Student: The binder covers a surface made mostly of strands, bordered by loops, on a DUF3630 domain-containing protein from Idiomarinaceae.

The target sequence is MADTTIVLNHLPNDEAELDDWASEIVNAIGASVRETEVAADQYCWRLSINHQHWLLNYSAICESAWLQPLESSPAEVVEKLRCKGYLG

The starting minibinder, 91 residues long, is SKRKLKFLNITEIKNKKKGGPNLVTVNYAYVDDDDDDDPPVYGQLTVAKNKDEIKVFIFRDEGFLKELTKEDAEKILSMSKDEIKRFLFGN

Structure prediction before any mutation:
């Protein structure tokens, strides 16, 4: 199983809640936000977790949110998300 | 020396519900092979489809990806990860 993408089960209610939604996830996994990018309905936060880079993504068009490592080592992040109820 | 474009990964999120949205996200970076102190510059291409609309979103494209047609975007949504990598990066 090489798929390291983590699909999240909690989405922002609307774009006004987006910053709060992202902050809750960032805090839950102990990450620091390094960059934020917005292109129309696509939002991306580049995060740093224990010197590793991750992306938090939200697509308003596709009503989907996911985390993915840019490098490797997803296990600790997966456990933190599970404990907070972000995974199904 | 020039920075090199490096493929990182592809994420597919395919809604199994009929008519639900599908997307493909391709992550890449510009890296300098000679300077470990410079952090990579990360970029992302997303092709997203919802109903009859297909949209392409690109973060930090400094001209390395040609403009994709709607036909190219539809093909990307049906390709495997290996096919997408070859289509976009020639590898």
């Amino acid at each position: 199983m090489a798929d390291t993408t983590i699909v999240l089960n909690h989405l922002p209610n609307d774009e006004a809640e987006l910053d709060d939604w992202a902050s809750e996830i960032v805090n839950a996994i102990g990450a620091s936000v390094r960059e934020t990018e917005v292109a129309a309905d696509q939002y991306c936060w580049r995060l740093s977790i224990n010197h590793q880079h991750w992306l938090l993504n939200y697509s308003a068009i596709c009503e989907s949110a996911w985390l993915q490592p840019l490098e490797s080592s997803p296990a600790e992040v997966v456990e933190k998300l599970r404990c907070k109820g972000y995974l199904g | 020396s020039k920075r090199k474009l490096k493929f990182l990964n592809i994420t597919e999120i395919k809604n199994k519900k009929k008519g639900g949205p599908n997307l493909v996200t391709v992550n890449y970076a510009y890296v300098d092979d000679d300077d470990d102190d410079d952090p990579p510059v990360y970029g992302q291409l997303t092709v997203a489809k919802n109903k009859d609309e297909i949209k392409v979103f690109i973060f930090r494209d400094e001209g390395f990806l040609k403009e994709l047609t709607k036909e190219d975007a539809e093909k990307i949504l049906s390709m495997s990860k290996d096919e997408i990598k070859r289509f976009l990066f020639g590898n």

Tutor: The structures are computed, and every statement about binding is a prediction from a modelled interface, not a measurement.

Student: The first trial puts glycine in place of the binder's Lys55, which grazes the target's Asp41 and Ile61. How does it compare with the start?

Tutor: It is predicted to bind about as well. Glycine still brushes Ile61, and the lysine probably contributes little. The start remains the current lead.

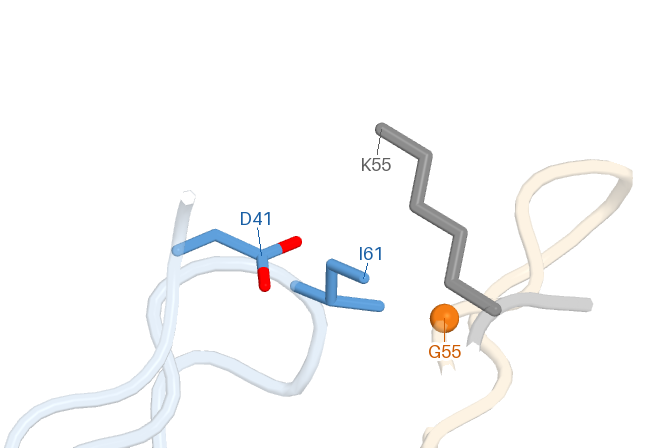
Glycine in place of Lys55 near Asp41 and Ile61, with the old side chain gray, the new one orange and target residues blue. The close-ups each come from a single predicted structure, whose polar contacts are dashed; the description keeps to bonds found in a majority of the models.

Student: Which way does binding move with methionine in place of Tyr42, which rests against the target's Arg46, His53 and Leu70?

Tutor: Sharply downward, in the prediction. No reliable bound arrangement emerges. A broad ring may span those residues in a way a flexible chain cannot.

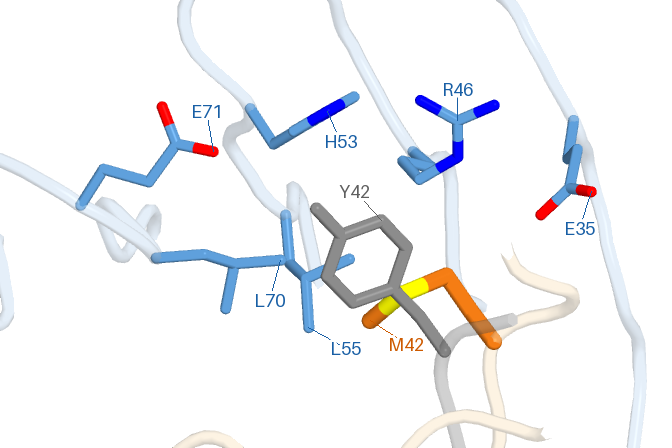
Methionine in place of Tyr42, with the target's Arg46, His53 and Leu70.

Student: Phe57 lies against the target's Ala39 and Gln42. With tyrosine in its place, is binding tighter, looser or the same?

Tutor: About the same, as modelled. The ring keeps those contacts, reaches Ala40 and hydrogen-bonds to Asp41. That bond may only replace one with water. The swap is not kept.

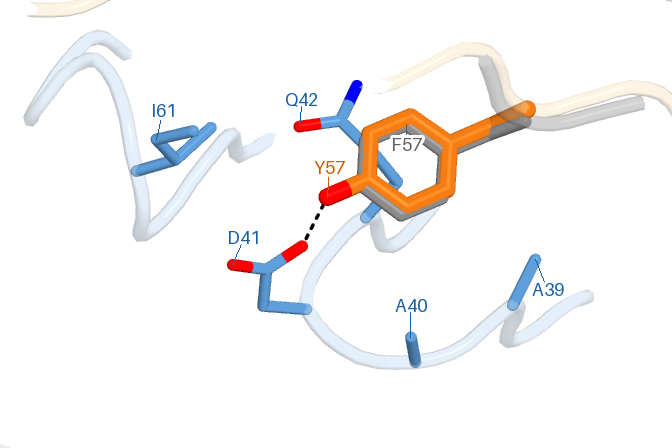
Tyrosine in place of Phe57, with the target's Ala39, Ala40, Asp41 and Gln42.

Student: Next come phenylalanine in place of Thr25, which skims the target's Trp66 and Gln68, and valine in place of Gln44, which hydrogen-bonds to its Asn57. How well does that bind?

Tutor: Probably far less well, and the binder's placement becomes uncertain. The ring might crowd the interface, and valine's side chain cannot hydrogen-bond, but the two effects cannot be separated.

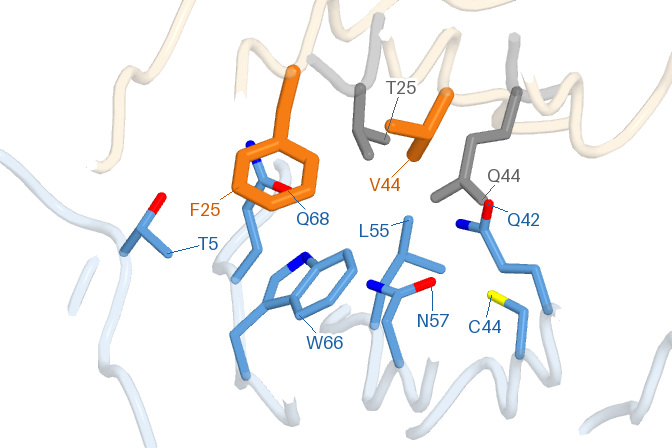
Phenylalanine in place of Thr25 and valine in place of Gln44, with the target's Asn57, Trp66 and Gln68.

Student: How does arginine in place of Thr46, a third-strand residue touching the target's Gln42, compare with the current lead?

Tutor: It is predicted to bind more tightly, and becomes the current lead. Arginine lies along the target's Gln42 and Trp66, hydrogen-bonding to Gln42, Asn57 and the backbone of Tyr43 and Tyr58. Its length likely delivers hydrogen-bond donors to sites threonine cannot reach. The binder's Thr25 also settles against Trp66.

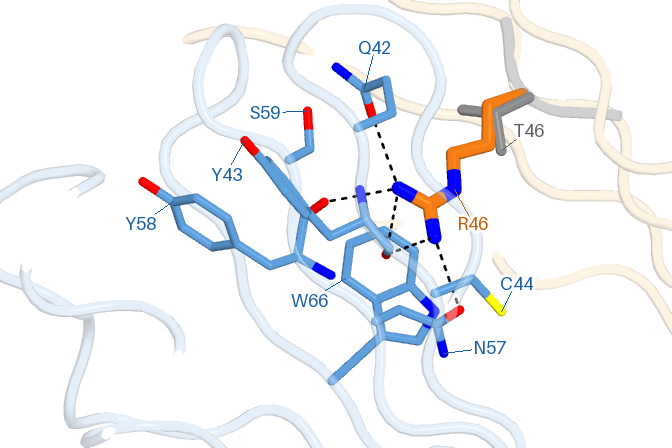
Arginine in place of Thr46, with the target's Gln42, Tyr43, Asn57, Tyr58 and Trp66.

Student: Asn9, on the first strand, hydrogen-bonds to the target's Gln68. Does tyrosine in its place shift binding?

Tutor: The prediction falls steeply, with no dependable model of the complex. The ring may be too bulky here.

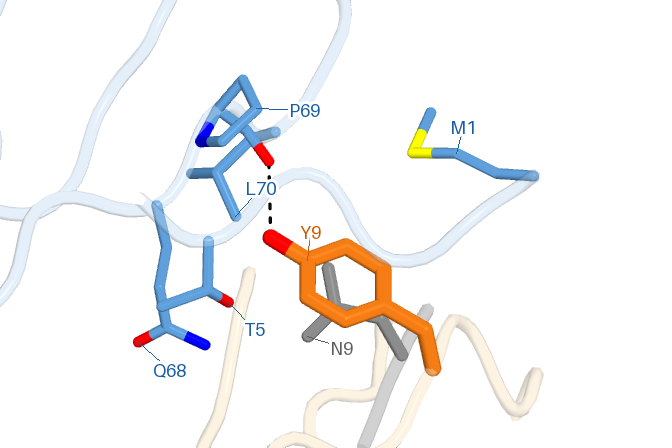
Tyrosine in place of Asn9, with the target's Thr5, Gln68 and Pro69.

Student: What is the verdict on phenylalanine in place of Lys14, which has no lasting target contact, together with isoleucine in place of Ala48, which just reaches the target's Ile61 and Cys62?

Tutor: Tighter, by prediction, and both swaps enter the current lead. Ile48 nestles against Ile61 and Cys62, while Phe14 makes no lasting contact. Filling that nonpolar patch is a plausible explanation, though neither swap is tried alone.

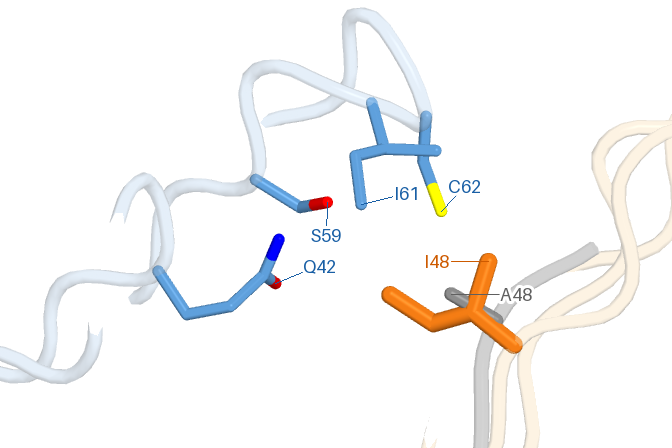
Isoleucine in place of Ala48, with the target's Ile61 and Cys62.

Student: Lys16 sits in a loop with no persistent hold on the target. How well does the binder do with leucine in its place?

Tutor: Probably much worse, and the model finds no convincing way to dock it. The contacts do not explain why.

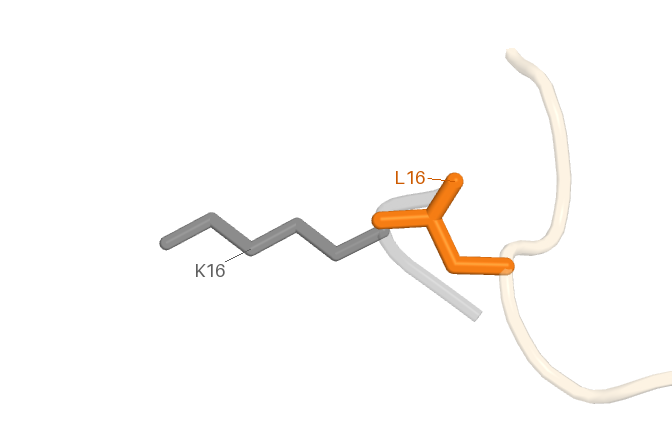
Leucine in place of Lys16, with no target residue close enough to draw.

Student: Now take tyrosine in place of Pro21, a loop residue against the target's Ile61 and Cys62, plus asparagine in place of Gln44, the partner of its Asn57. How does this variant compare?

Tutor: It is predicted to bind far more weakly. The binder shifts, neither new residue holds a contact, and its Asn9 and Thr11 lose their bonds to the target's Gln68. Proline may shape the loop, or asparagine may be too short; either swap could be responsible.

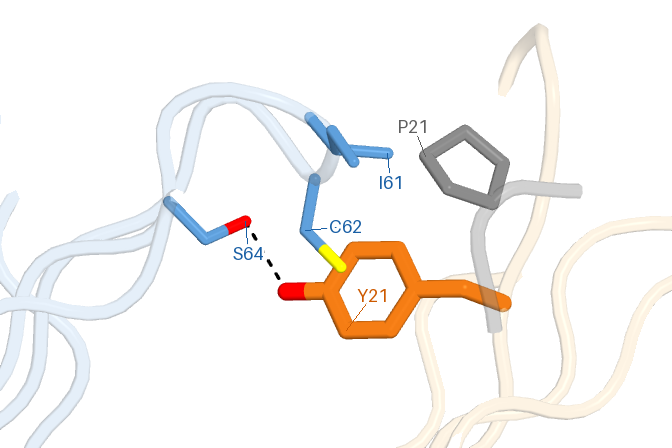
Tyrosine in place of Pro21, with the target's Ile61, Cys62 and Ser64.

Student: Asn50 leans on the target's Ile61. In what direction, if any, does histidine in its place move binding?

Tutor: Predicted binding stays roughly put. Histidine leans on Ile61 too, apparently doing the same job. The current lead keeps asparagine.

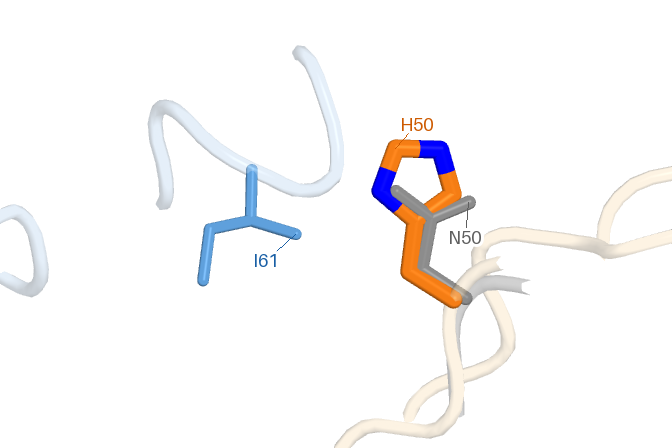
Histidine in place of Asn50, with the target's Ile61.

Student: Leu8 touches the target's Leu70 and Glu71, and Phe59 covers its Glu37, Val38, Ala39, Gln42 and Cys44. Is binding tighter, looser or the same with isoleucine in place of Leu8 and aspartate in place of Phe59?

Tutor: Looser, as computed, and the binder shifts. Ile8 retains only Leu70. Asp59 forms a salt bridge with the target's Arg46 but sits near the like-charged Glu37. Losing the ring's coverage and adding repulsion could explain it, though the isoleucine may contribute.

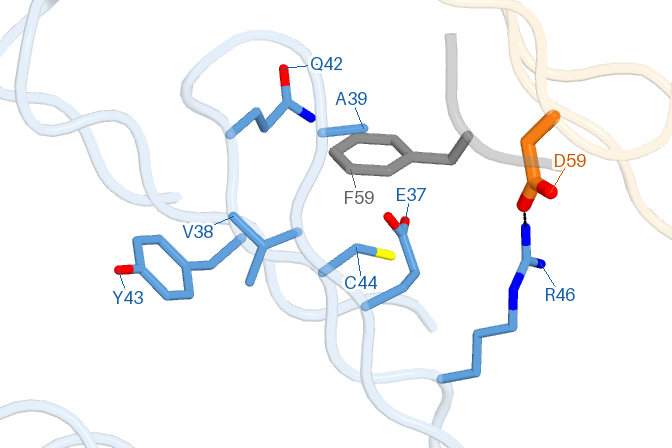
Aspartate in place of Phe59, with the target's Glu37, Ala39, Cys44 and Arg46.

Student: The binder's Arg46 touches the target's Gln42 and Trp66 and hydrogen-bonds to Gln42, Asn57 and nearby backbone. How well does it bind with methionine in place of that arginine?

Tutor: Probably less well than before. Methionine still lies along Gln42 and Trp66, but the hydrogen bonds vanish. Together with the threonine comparison, this suggests that the position needs a polar tip as well as length.

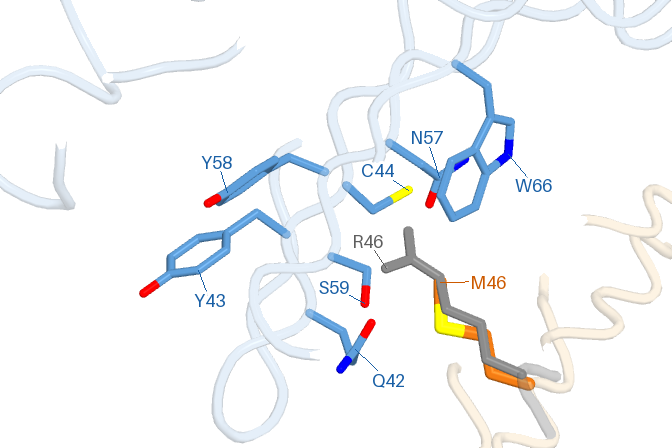
Methionine in place of the binder's Arg46, with the target's Gln42, Asn57 and Trp66.

Student: How does methionine in place of Gln44 alone compare with the current lead, where the glutamine bonds to the target's Asn57?

Tutor: It is expected to bind more weakly. Methionine only brushes the target's Cys44, and the binder's Asn27 and Arg46 lose bonds to Gln68 and the Tyr43 backbone, respectively. Glutamine's amide and reach may support a wider network, which also fits the paired valine and asparagine trials.

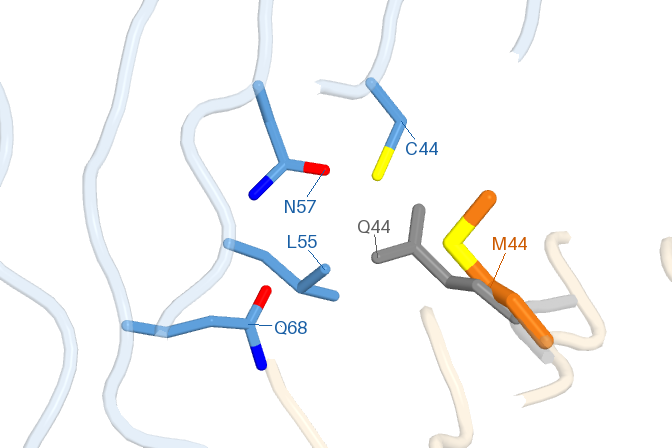
Methionine in place of Gln44, with the target's Cys44, Leu55 and Asn57.

Student: Asn27, on the second strand, hydrogen-bonds to the target's Gln68 and touches Leu70. Where does lysine in its place take binding?

Tutor: A long way down, by prediction, leaving no trustworthy bound structure. A long, charged side chain may fit poorly beside Leu70.

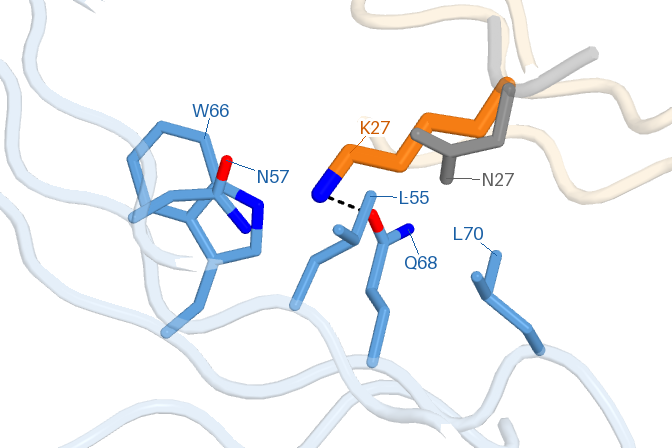
Lysine in place of Asn27, with the target's Gln68 and Leu70.

Student: What is the verdict on glutamate in place of Asn9, which now bonds to the target's Gln68 and Pro69 backbone?

Tutor: Much the same predicted binding, so asparagine stays. Glutamate trades those bonds for one to the target's Thr4, near the like-charged Asp3. Asparagine's bonds thus seem replaceable, which makes bulk the likelier problem with tyrosine.

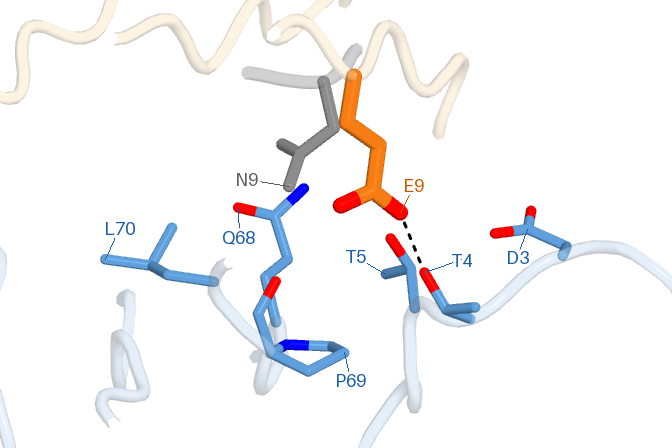
Glutamate in place of Asn9, with the target's Asp3, Thr4, Gln68 and Pro69.

Student: Arg60, in a loop, forms salt bridges with the target's Glu35 and Glu37. How well does the binder do with phenylalanine in its place?

Tutor: Probably better than before, and this becomes the current lead. Phe60 spreads over the target's Glu35, Thr36, Glu37, Cys44, Trp45 and Arg46, with a backbone hydrogen bond to Glu37. Salt bridges exposed to water often contribute little, so covering this strand surface may be worth more.

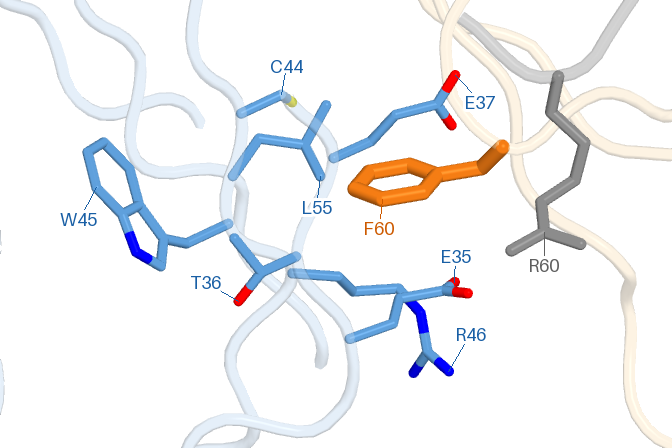
Phenylalanine in place of Arg60, with the target's Glu35, Glu37, Cys44, Trp45 and Arg46.

Student: Which design is best overall?

Tutor: That one, which is predicted to bind far better than the start. It carries phenylalanine in place of Lys14 and Arg60, arginine in place of Thr46, and isoleucine in place of Ala48.

Its sequence is SKRKLKFLNITEIFNKKKGGPNLVTVNYAYVDDDDDDDPPVYGQLRVIKNKDEIKVFIFFDEGFLKELTKEDAEKILSMSKDEIKRFLFGN

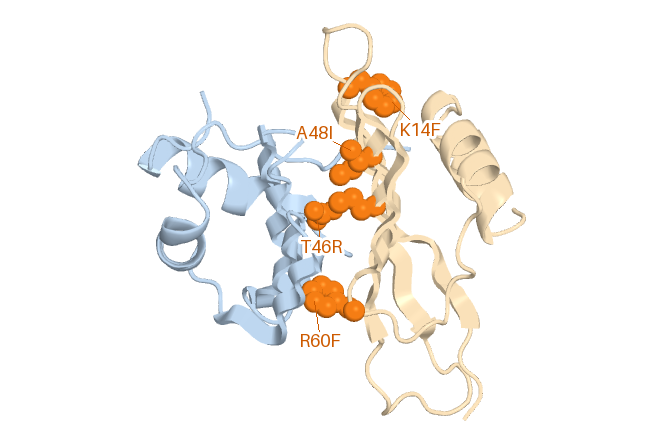
The final complex, with the target pale blue, the binder pale orange and the side chains that differ from the start as orange spheres.

Student: What does this target want from a binder?

Tutor: The predictions favor a polar center flanked by rings and nonpolar contacts. In the center, the binder's Arg46 and Gln44 hydrogen-bond to the target's Asn57, and the arginine also reaches backbone groups. Around them, aromatic side chains suit binder position 42, over the target's His53 and Leu70, position 57, over Ala39, and position 60, between Glu37 and Arg46. Phe59 and Ile48 look useful too, on evidence from paired swaps, while positions 50 and 55 tolerate the changes tried.

The predictions argue against methionine at binder positions 42, 44 and 46, a bulky ring at 9, lysine at 27 and, for reasons unclear, leucine at 16. They also caution against choosing by charge alone, since even beside the target's glutamates, a well-placed ring is favored over salt bridges.